Nanobody variants against an HPt domain-containing protein

The target was an HPt domain-containing protein from a Gammaproteobacteria bacterium.

Target sequence: MGDQSESVAAQMAALREKYAKKLRGRVEEIQSHWETLQADWQPNLVEELHREAHTIAGTGLTFGFKQLGETARQLEHAIQPLSQSEQPPNEAQSQQIVTLISELQQAVEQSDE

Starting nanobody, numbered sequentially along the chain: QVQLQESGGGLEQPGGSLRLSCATSGVSENALILGWYRQAPGKQRELVATFISGEVPEYADFVEGRFTISRDNAKNTVYLQMNGLRPEDTAVYYCHALVRDPRTGAKYHYWGQGTQVTVSS

Modelled complex:
Amino acid sequence: MGDQSESVAAQMAALREKYAKKLRGRVEEIQSHWETLQADWQPNLVEELHREAHTIAGTGLTFGFKQLGETARQLEHAIQPLSQSEQPPNEAQSQQIVTLISELQQAVEQSDE
Amino acid sequence: QVQLQESGGGLEQPGGSLRLSCATSGVSENALILGWYRQAPGKQRELVATFISGEVPEYADFVEGRFTISRDNAKNTVYLQMNGLRPEDTAVYYCHALVRDPRTGAKYHYWGQGTQVTVSS
Repeated sequence: MGDQSESVAAQMAALREKYAKKLRGRVEEIQSHWETLQADWQPNLVEELHREAHTIAGTGLTFGFKQLGETARQLEHAIQPLSQSEQPPNEAQSQQIVTLISELQQAVEQSDE
Repeated sequence: QVQLQESGGGLEQPGGSLRLSCATSGVSENALILGWYRQAPGKQRELVATFISGEVPEYADFVEGRFTISRDNAKNTVYLQMNGLRPEDTAVYYCHALVRDPRTGAKYHYWGQGTQVTVSS
């Protein structure tokens, strides 16, 4: 049974592939939630957006999507002050989030391969 | 030092249930992946269910909603609740962790000793 490391590597590659197939949908959900928040600020949806960014940051880094994971981490940090407040973002905070979501979308397209 | 210890295996009838436990040490904040694999006689080890980054459960397709992975962080234990057992679920079940060394960033796989699950026809 010397092949267990190869079998585990194959299973890890399969997990990475499953994650990659879902990745575009996860980022589309982030964009959709952000658009909803821009139209109607909702503190509970901010908490969900923060959680979505946190999840992508952790799973992206786990599977070796470094740029995706780092961008998601930056997005998570940009959202965190907003999840601790009931106040909507100022213009600078909003532009930062818009920019980071755009960078996240670009990172997903680069990792679709 | 990372340690994984499985328990809860045994003999069941088709349609029965078992709950597997994996006591962990040395993994809590550094585990990227923590979950369960199985190996039936003459087959390669295959993923059953796992947490990714401590929070995201993933299941193999053959699970078909019959198994549930969960964890109790206060007890440093991950569980596999197995319902609707079938004879083809007969295997040794292994706890598995992928752990990142926080000092170096290196990633290491750890395995428990395995626990036998037998589902008689």

All structures and binding outcomes described here were computed, and none was measured.

Variant 1. With L32S in CDR1 and L98G in CDR3, the nanobody ranked lower than the starting design. S32 rested against target T62, which the leucine had only grazed, while G98 gave up a faint contact with target M12. Framework Y37 also left target Q11, and binder E55 lost its hydrogen bond to target H54, although new hydrogen bonds formed elsewhere. Removing two hydrophobic side chains may have loosened the binding face, but their effects could not be separated.

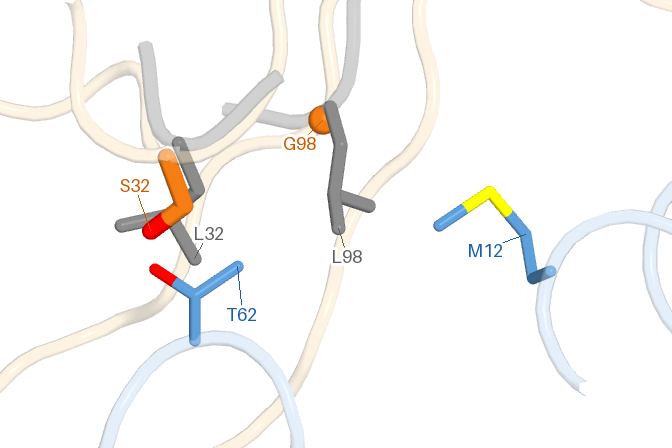
L32S and L98G near target M12 and T62, with old side chains in gray, new ones in orange and target residues in blue. These views use one predicted model apiece and draw its polar contacts as dashes; the text counts only contacts that most of the models share.

Variant 2. The combination of I52T in CDR2 with L98F and K107W in CDR3 ranked far lower. No reliable binding arrangement emerged, so the new contacts were unknown. In the starting design, I52 had lain against target T62 and F63, L98 had brushed target M12, and K107 had hydrogen-bonded to the backbone of target T62. Either a smaller, polar residue at 52 or the added aromatic bulk could have been responsible.

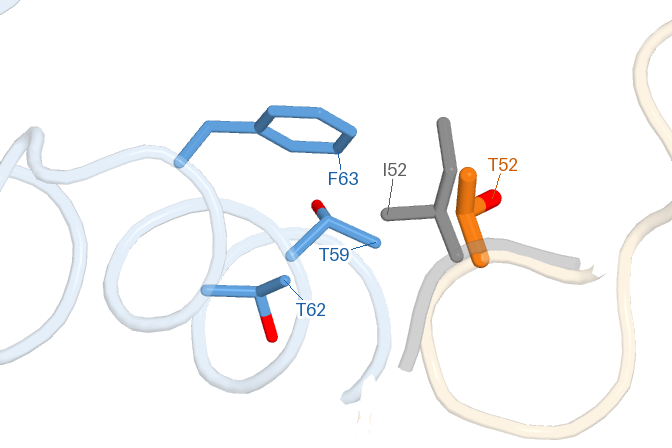
I52T beside target T59, T62 and F63.

Variant 3. G54E, a single replacement in CDR2, ranked higher and became the current lead. The glycine had made no lasting contact, whereas the glutamate hydrogen-bonded to target H54, a natural pairing of carboxylate and imidazole. Binder E55 also settled against target R51. These gains apparently outweighed the loss of I52's packing on target T62 and of S53's hydrogen bonds to target G58 and T62.

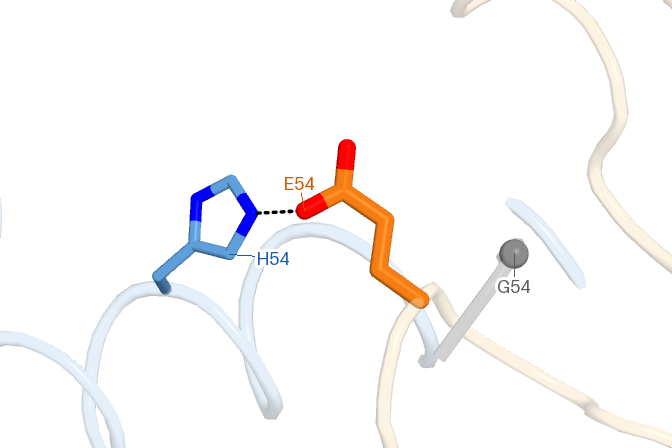
G54E and target H54.

Variant 4. Pairing I52Y in CDR2 with R100M in CDR3 gave a lower rank than the current lead. Y52 touched the same target residues as the isoleucine (L15, Y19, T59 and F63), but the backbone hydrogen bond from this position to target T62 disappeared. M100 lay against target L61 just as the arginine had, and binder E55 left target R51. The larger ring reached no new partner and may have displaced the loop, though it was not tested alone.

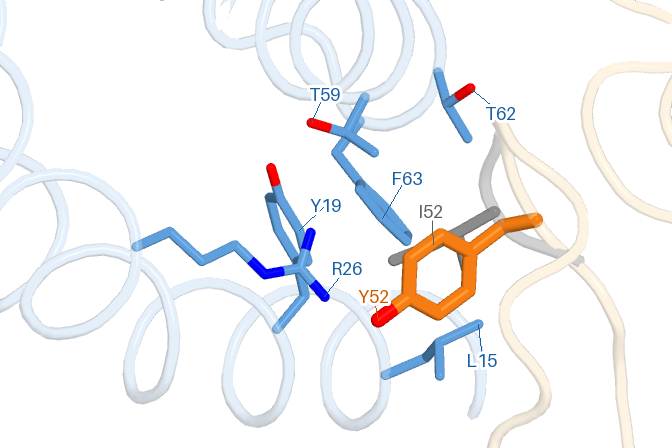
I52Y among target L15, Y19, R26, T59, T62 and F63.

Variant 5. S53P and E58F in CDR2, together with L98Y in CDR3, ranked far lower. The complex could not be modelled with confidence. S53 and L98 had been only marginally in contact, but E58 had formed salt bridges with target K18 and K22, which phenylalanine cannot make. That loss was a plausible cause, as was the backbone restriction imposed by proline.

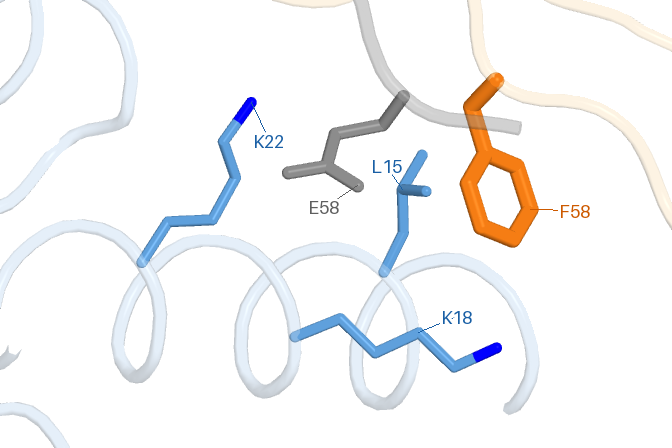
E58F next to target L15, K18 and K22.

Variant 6. On its own, S53H in CDR2 ranked lower. The serine had skimmed target T55 and T59, and the histidine instead lay against target G58. Binder I52 regained packing on target T62, but L32, E55 and E58 lost packing on target L61, R51 and K18, respectively. The polar ring seemed to offer too little to pay for these shifts.

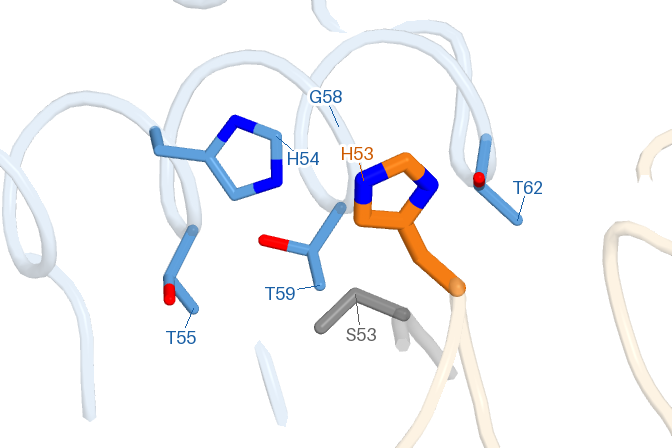
S53H with target H54, T55, G58, T59 and T62.

Variant 7. I33L in CDR1 plus K107R in CDR3 ranked higher, and both replacements were carried forward. L33 kept the isoleucine's contacts with target M12 and T62 and also reached target L15. R107 preserved the hydrogen bonds to the backbone of target L61 and T62 while adding packing on T62. Elsewhere, binder E58 gained a salt bridge with target R26, while L32 and E55 lost contacts. Both replacements retained the original chemistry in a different shape, which probably improved the fit, but neither could be credited separately.

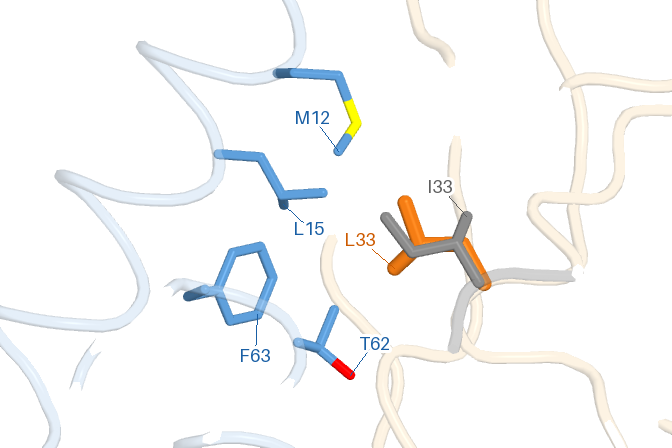
I33L near target M12, L15, T62 and F63.

Variant 8. The rank was essentially unchanged by S28T in CDR1. Neither serine nor threonine made a persistent contact with the target, so the extra methyl group presumably had nothing to engage. The current lead kept S28.

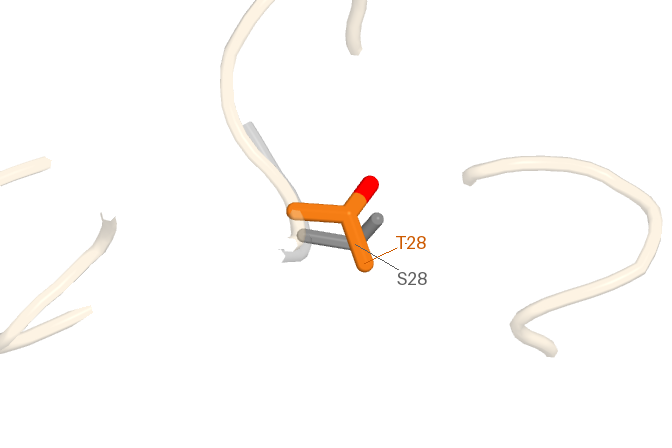
S28T, with no target residue close enough to be drawn.

Variant 9. Combining L32P in CDR1 with T50Q and I52L in CDR2 lowered the rank. P32 lost the leucine's contact with target T62, while Q50 stayed on target L15. L52 also kept L15, but exchanged target Y19, T59 and F63 for K18 and K22. Binder L33 moved off target M12 and L15 onto F63. The hydrophobic contacts had been rearranged, apparently unfavorably, and any of the three replacements might have contributed.

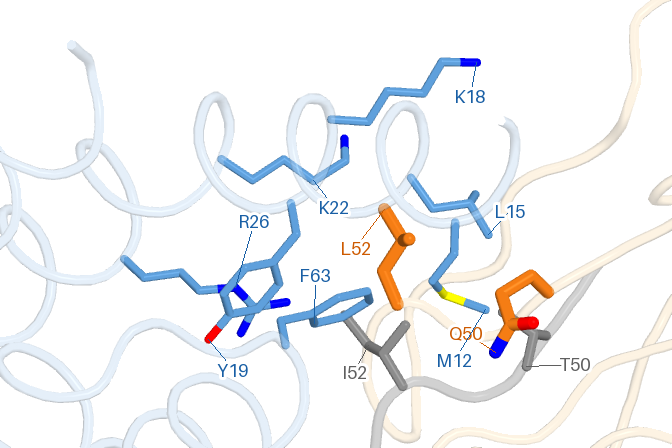
I52L and T50Q with target M12, L15, K18, Y19, K22, R26 and F63.

Variant 10. A106E in CDR3 ranked about level with the current lead and was not retained. Like the alanine, the glutamate had no stable partner on the target, which likely explained why the added charge made little difference.

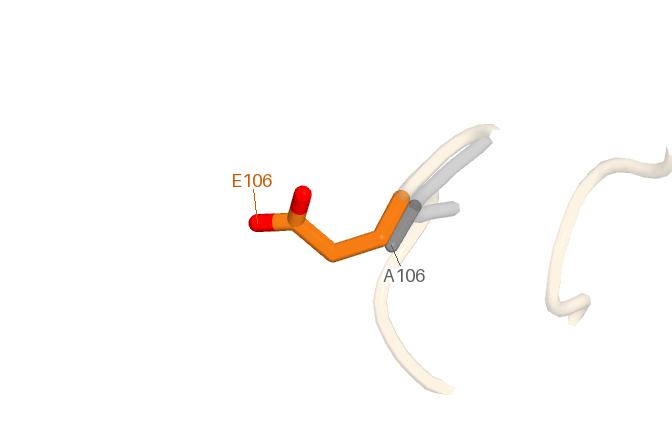
A106E, with no target residue within drawing range.

Variant 11. A design carrying L33F in CDR1 and Y59L in CDR2 ranked lower. F33 maintained contact with target M12, L15 and T62 and added F63. L59, however, no longer made the backbone hydrogen bond that the tyrosine had formed with target K18. Binder Y37 and L47 lost packing on target Q11, and T50 left target L15, despite some gains elsewhere. The larger ring may have shifted the framework, or the tyrosine may have been needed to position its own backbone.

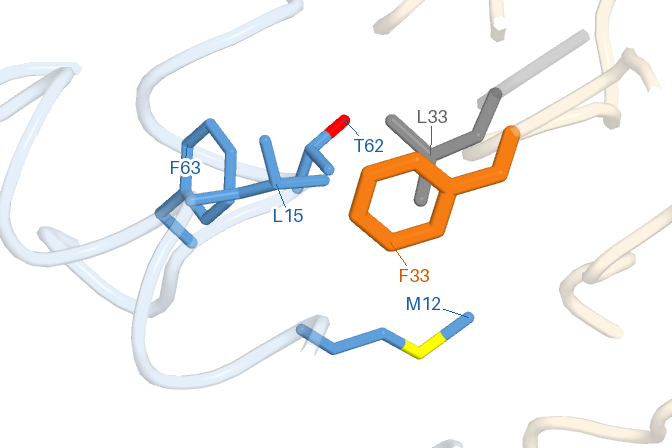
L33F beside target M12, L15, T62 and F63.

Variant 12. N30G in CDR1, with S53F and P57I in CDR2, ranked higher, and all three entered the current lead. Positions 30 and 57 had no sustained target contact before or after. Where the serine had scarcely reached target T55 and T59, F53 spread across target H54, T55, G58 and T59. A helical glycine such as G58 leaves a shallow surface that a flat ring can cover. Binder E54 both packed against and hydrogen-bonded to target H54, and I52 packed on target T62, although E58's salt bridge with target R26 was lost. The contacts pointed to F53, without excluding indirect effects of the other two replacements.

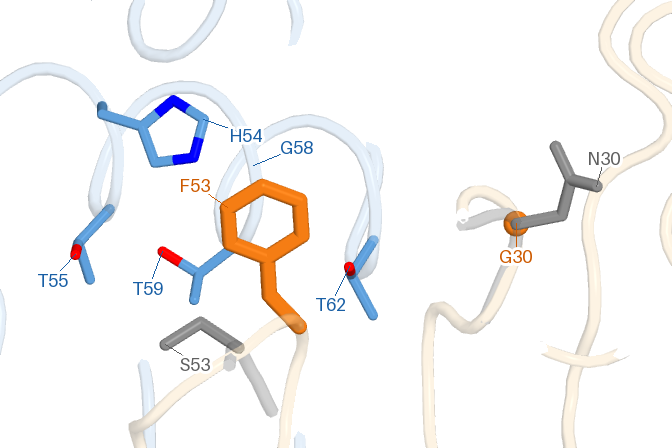
S53F and N30G, shown with target H54, T55, G58, T59 and T62.

Variant 13. F53V alone ranked far lower. The valine retained target G58 and T59 but did not reach H54 or T55. Binder E54 also stopped packing on target H54, and L33 left target T62. New CDR3 contacts did not compensate. This single replacement showed that the phenylalanine mattered to the prediction, probably because a small hydrophobic group covered too little of the helix.

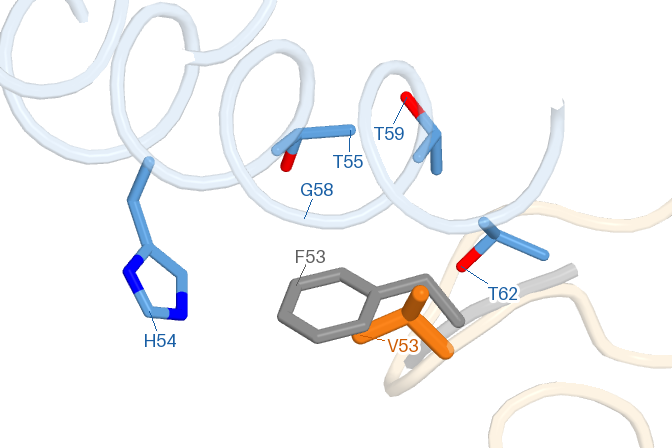
F53V against target H54, T55, G58, T59 and T62.

Variant 14. E55N in CDR2 left the rank about the same. The glutamate had only brushed target R51, and the asparagine made no consistent contact. The charge here appeared dispensable, though E55 remained in the current lead.

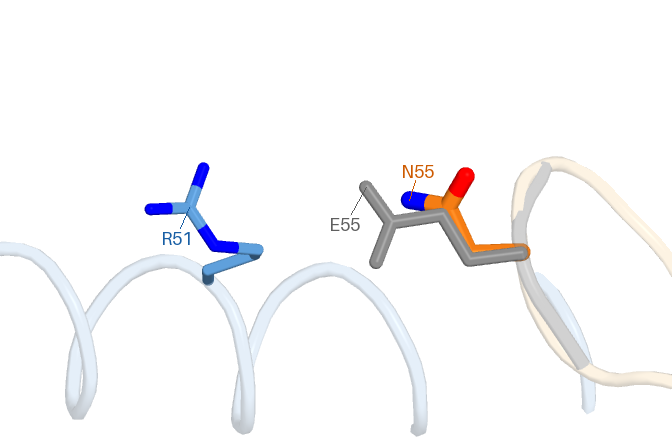
E55N and target R51.

Variant 15. A lower rank followed F53H. The histidine touched target G58 and T59 but missed H54 and T55. Together with the earlier S53H result, this suggested that a ring was not sufficient, and that the site suited the larger, nonpolar phenylalanine. The contacts at this position did not explain why histidine cost less than valine, which touched the same residues.

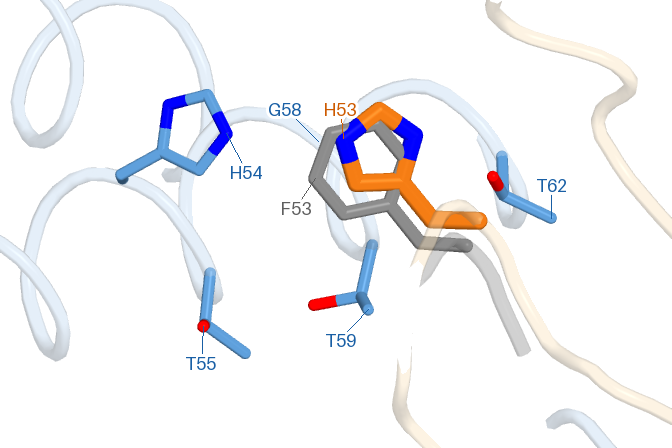
F53H near target H54, T55, G58, T59 and T62.

Variant 16. I52N and E58W in CDR2, joined by H109L in CDR3, ranked far lower. No trustworthy complex was predicted. I52 had sat among target L15, T59, T62 and F63, E58 had formed a salt bridge with target K22, and H109 had merely grazed target V8 and M12. Placing an amide in a largely nonpolar site and removing the acid beside the lysines were both plausible causes.

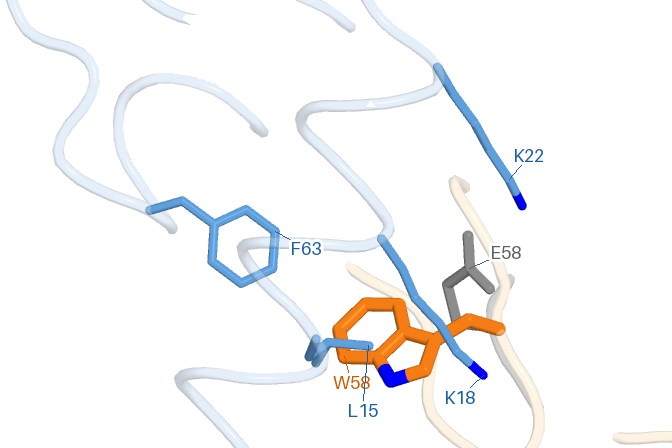
E58W, with the variant overlaid on the earlier design's pose, beside target L15, K18, K22 and F63.

Variant 17. Two CDR2 replacements, I52V and E58Q, together ranked lower. V52 kept target T59, T62 and F63 but, being one carbon smaller, no longer touched L15. Q58 still lay against target L15 and hydrogen-bonded to its backbone, yet lost the packing on target K18 and the salt bridge with K22. Framework L47 also lost packing on target Q11. Reduced hydrophobic reach, loss of charge or both could have accounted for the result.

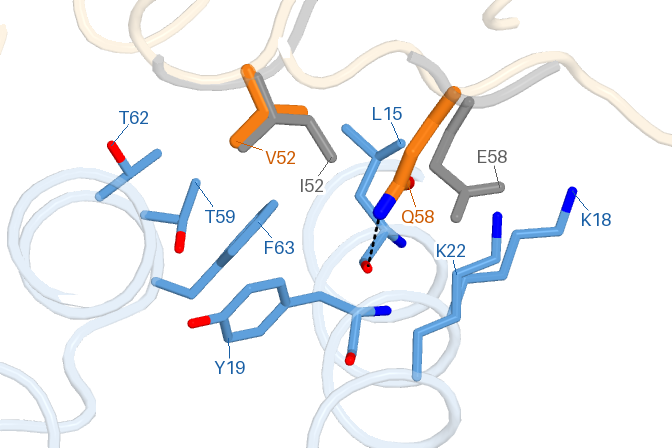
I52V and E58Q among target L15, K18, Y19, K22, T59, T62 and F63.

Variant 18. L98I in CDR3 ranked on a par with the current lead and was not adopted. Both isomers rested on target M12. Binder Y37 gained contact with target V8, while L33 lost target L15 and T62, with no evident net effect.

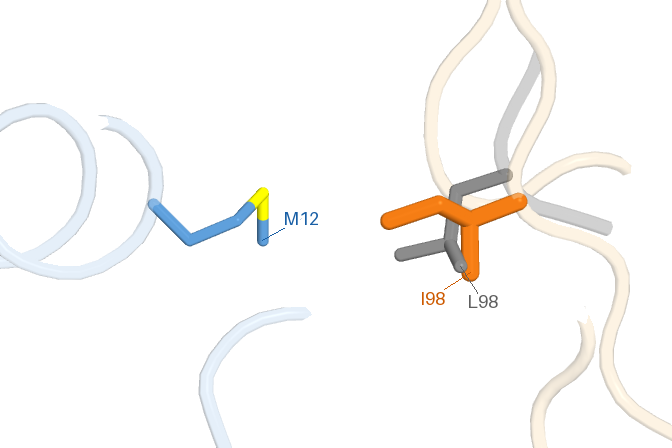
L98I next to target M12.

The best design overall was variant 12, carrying N30G, I33L, S53F, G54E, P57I and K107R. It ranked far higher than the starting nanobody, and its interface was predicted with confidence.

Final sequence: QVQLQESGGGLEQPGGSLRLSCATSGVSEGALLLGWYRQAPGKQRELVATFIFEEVIEYADFVEGRFTISRDNAKNTVYLQMNGLRPEDTAVYYCHALVRDPRTGARYHYWGQGTQVTVSS

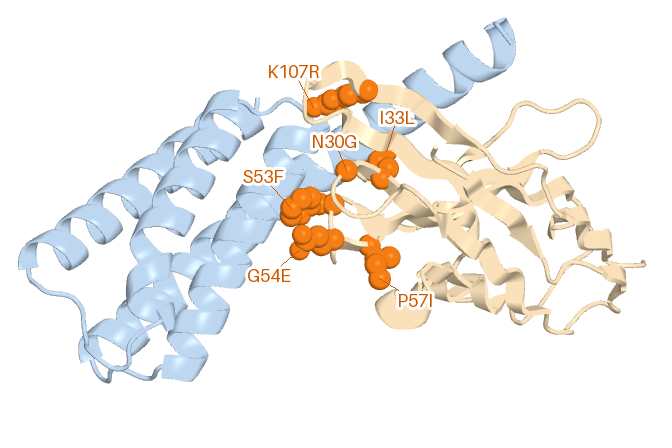
The whole final complex, with the target in pale blue, the binder in pale orange and side chains that differ from the start as orange spheres.

For this target, the predictions favored an interface built largely on CDR2. The clearest preferences were phenylalanine at binder position 53, covering target H54, T55, G58 and T59, and glutamate at 54, hydrogen-bonding to target H54. Medium-sized aliphatic side chains served the patch formed by target M12, L15, T62 and F63: leucine at 33, isoleucine at 52, and either at 98. Acidic binder residues E58 and D61 met target K22 and K18, while R107 hydrogen-bonded to the backbone of target L61 and T62. Framework Y37, Q44, R45, L47 and W111 lined the target helix running from S7 to L15 and were never varied.

The predictions disfavored valine or histidine in place of F53. Every variant that replaced I52 or removed the charge of E58 also ranked lower, although these always carried other replacements, so the case for keeping them was less direct. The replacements tried at the peripheral positions 28, 55 and 106 offered no predicted benefit.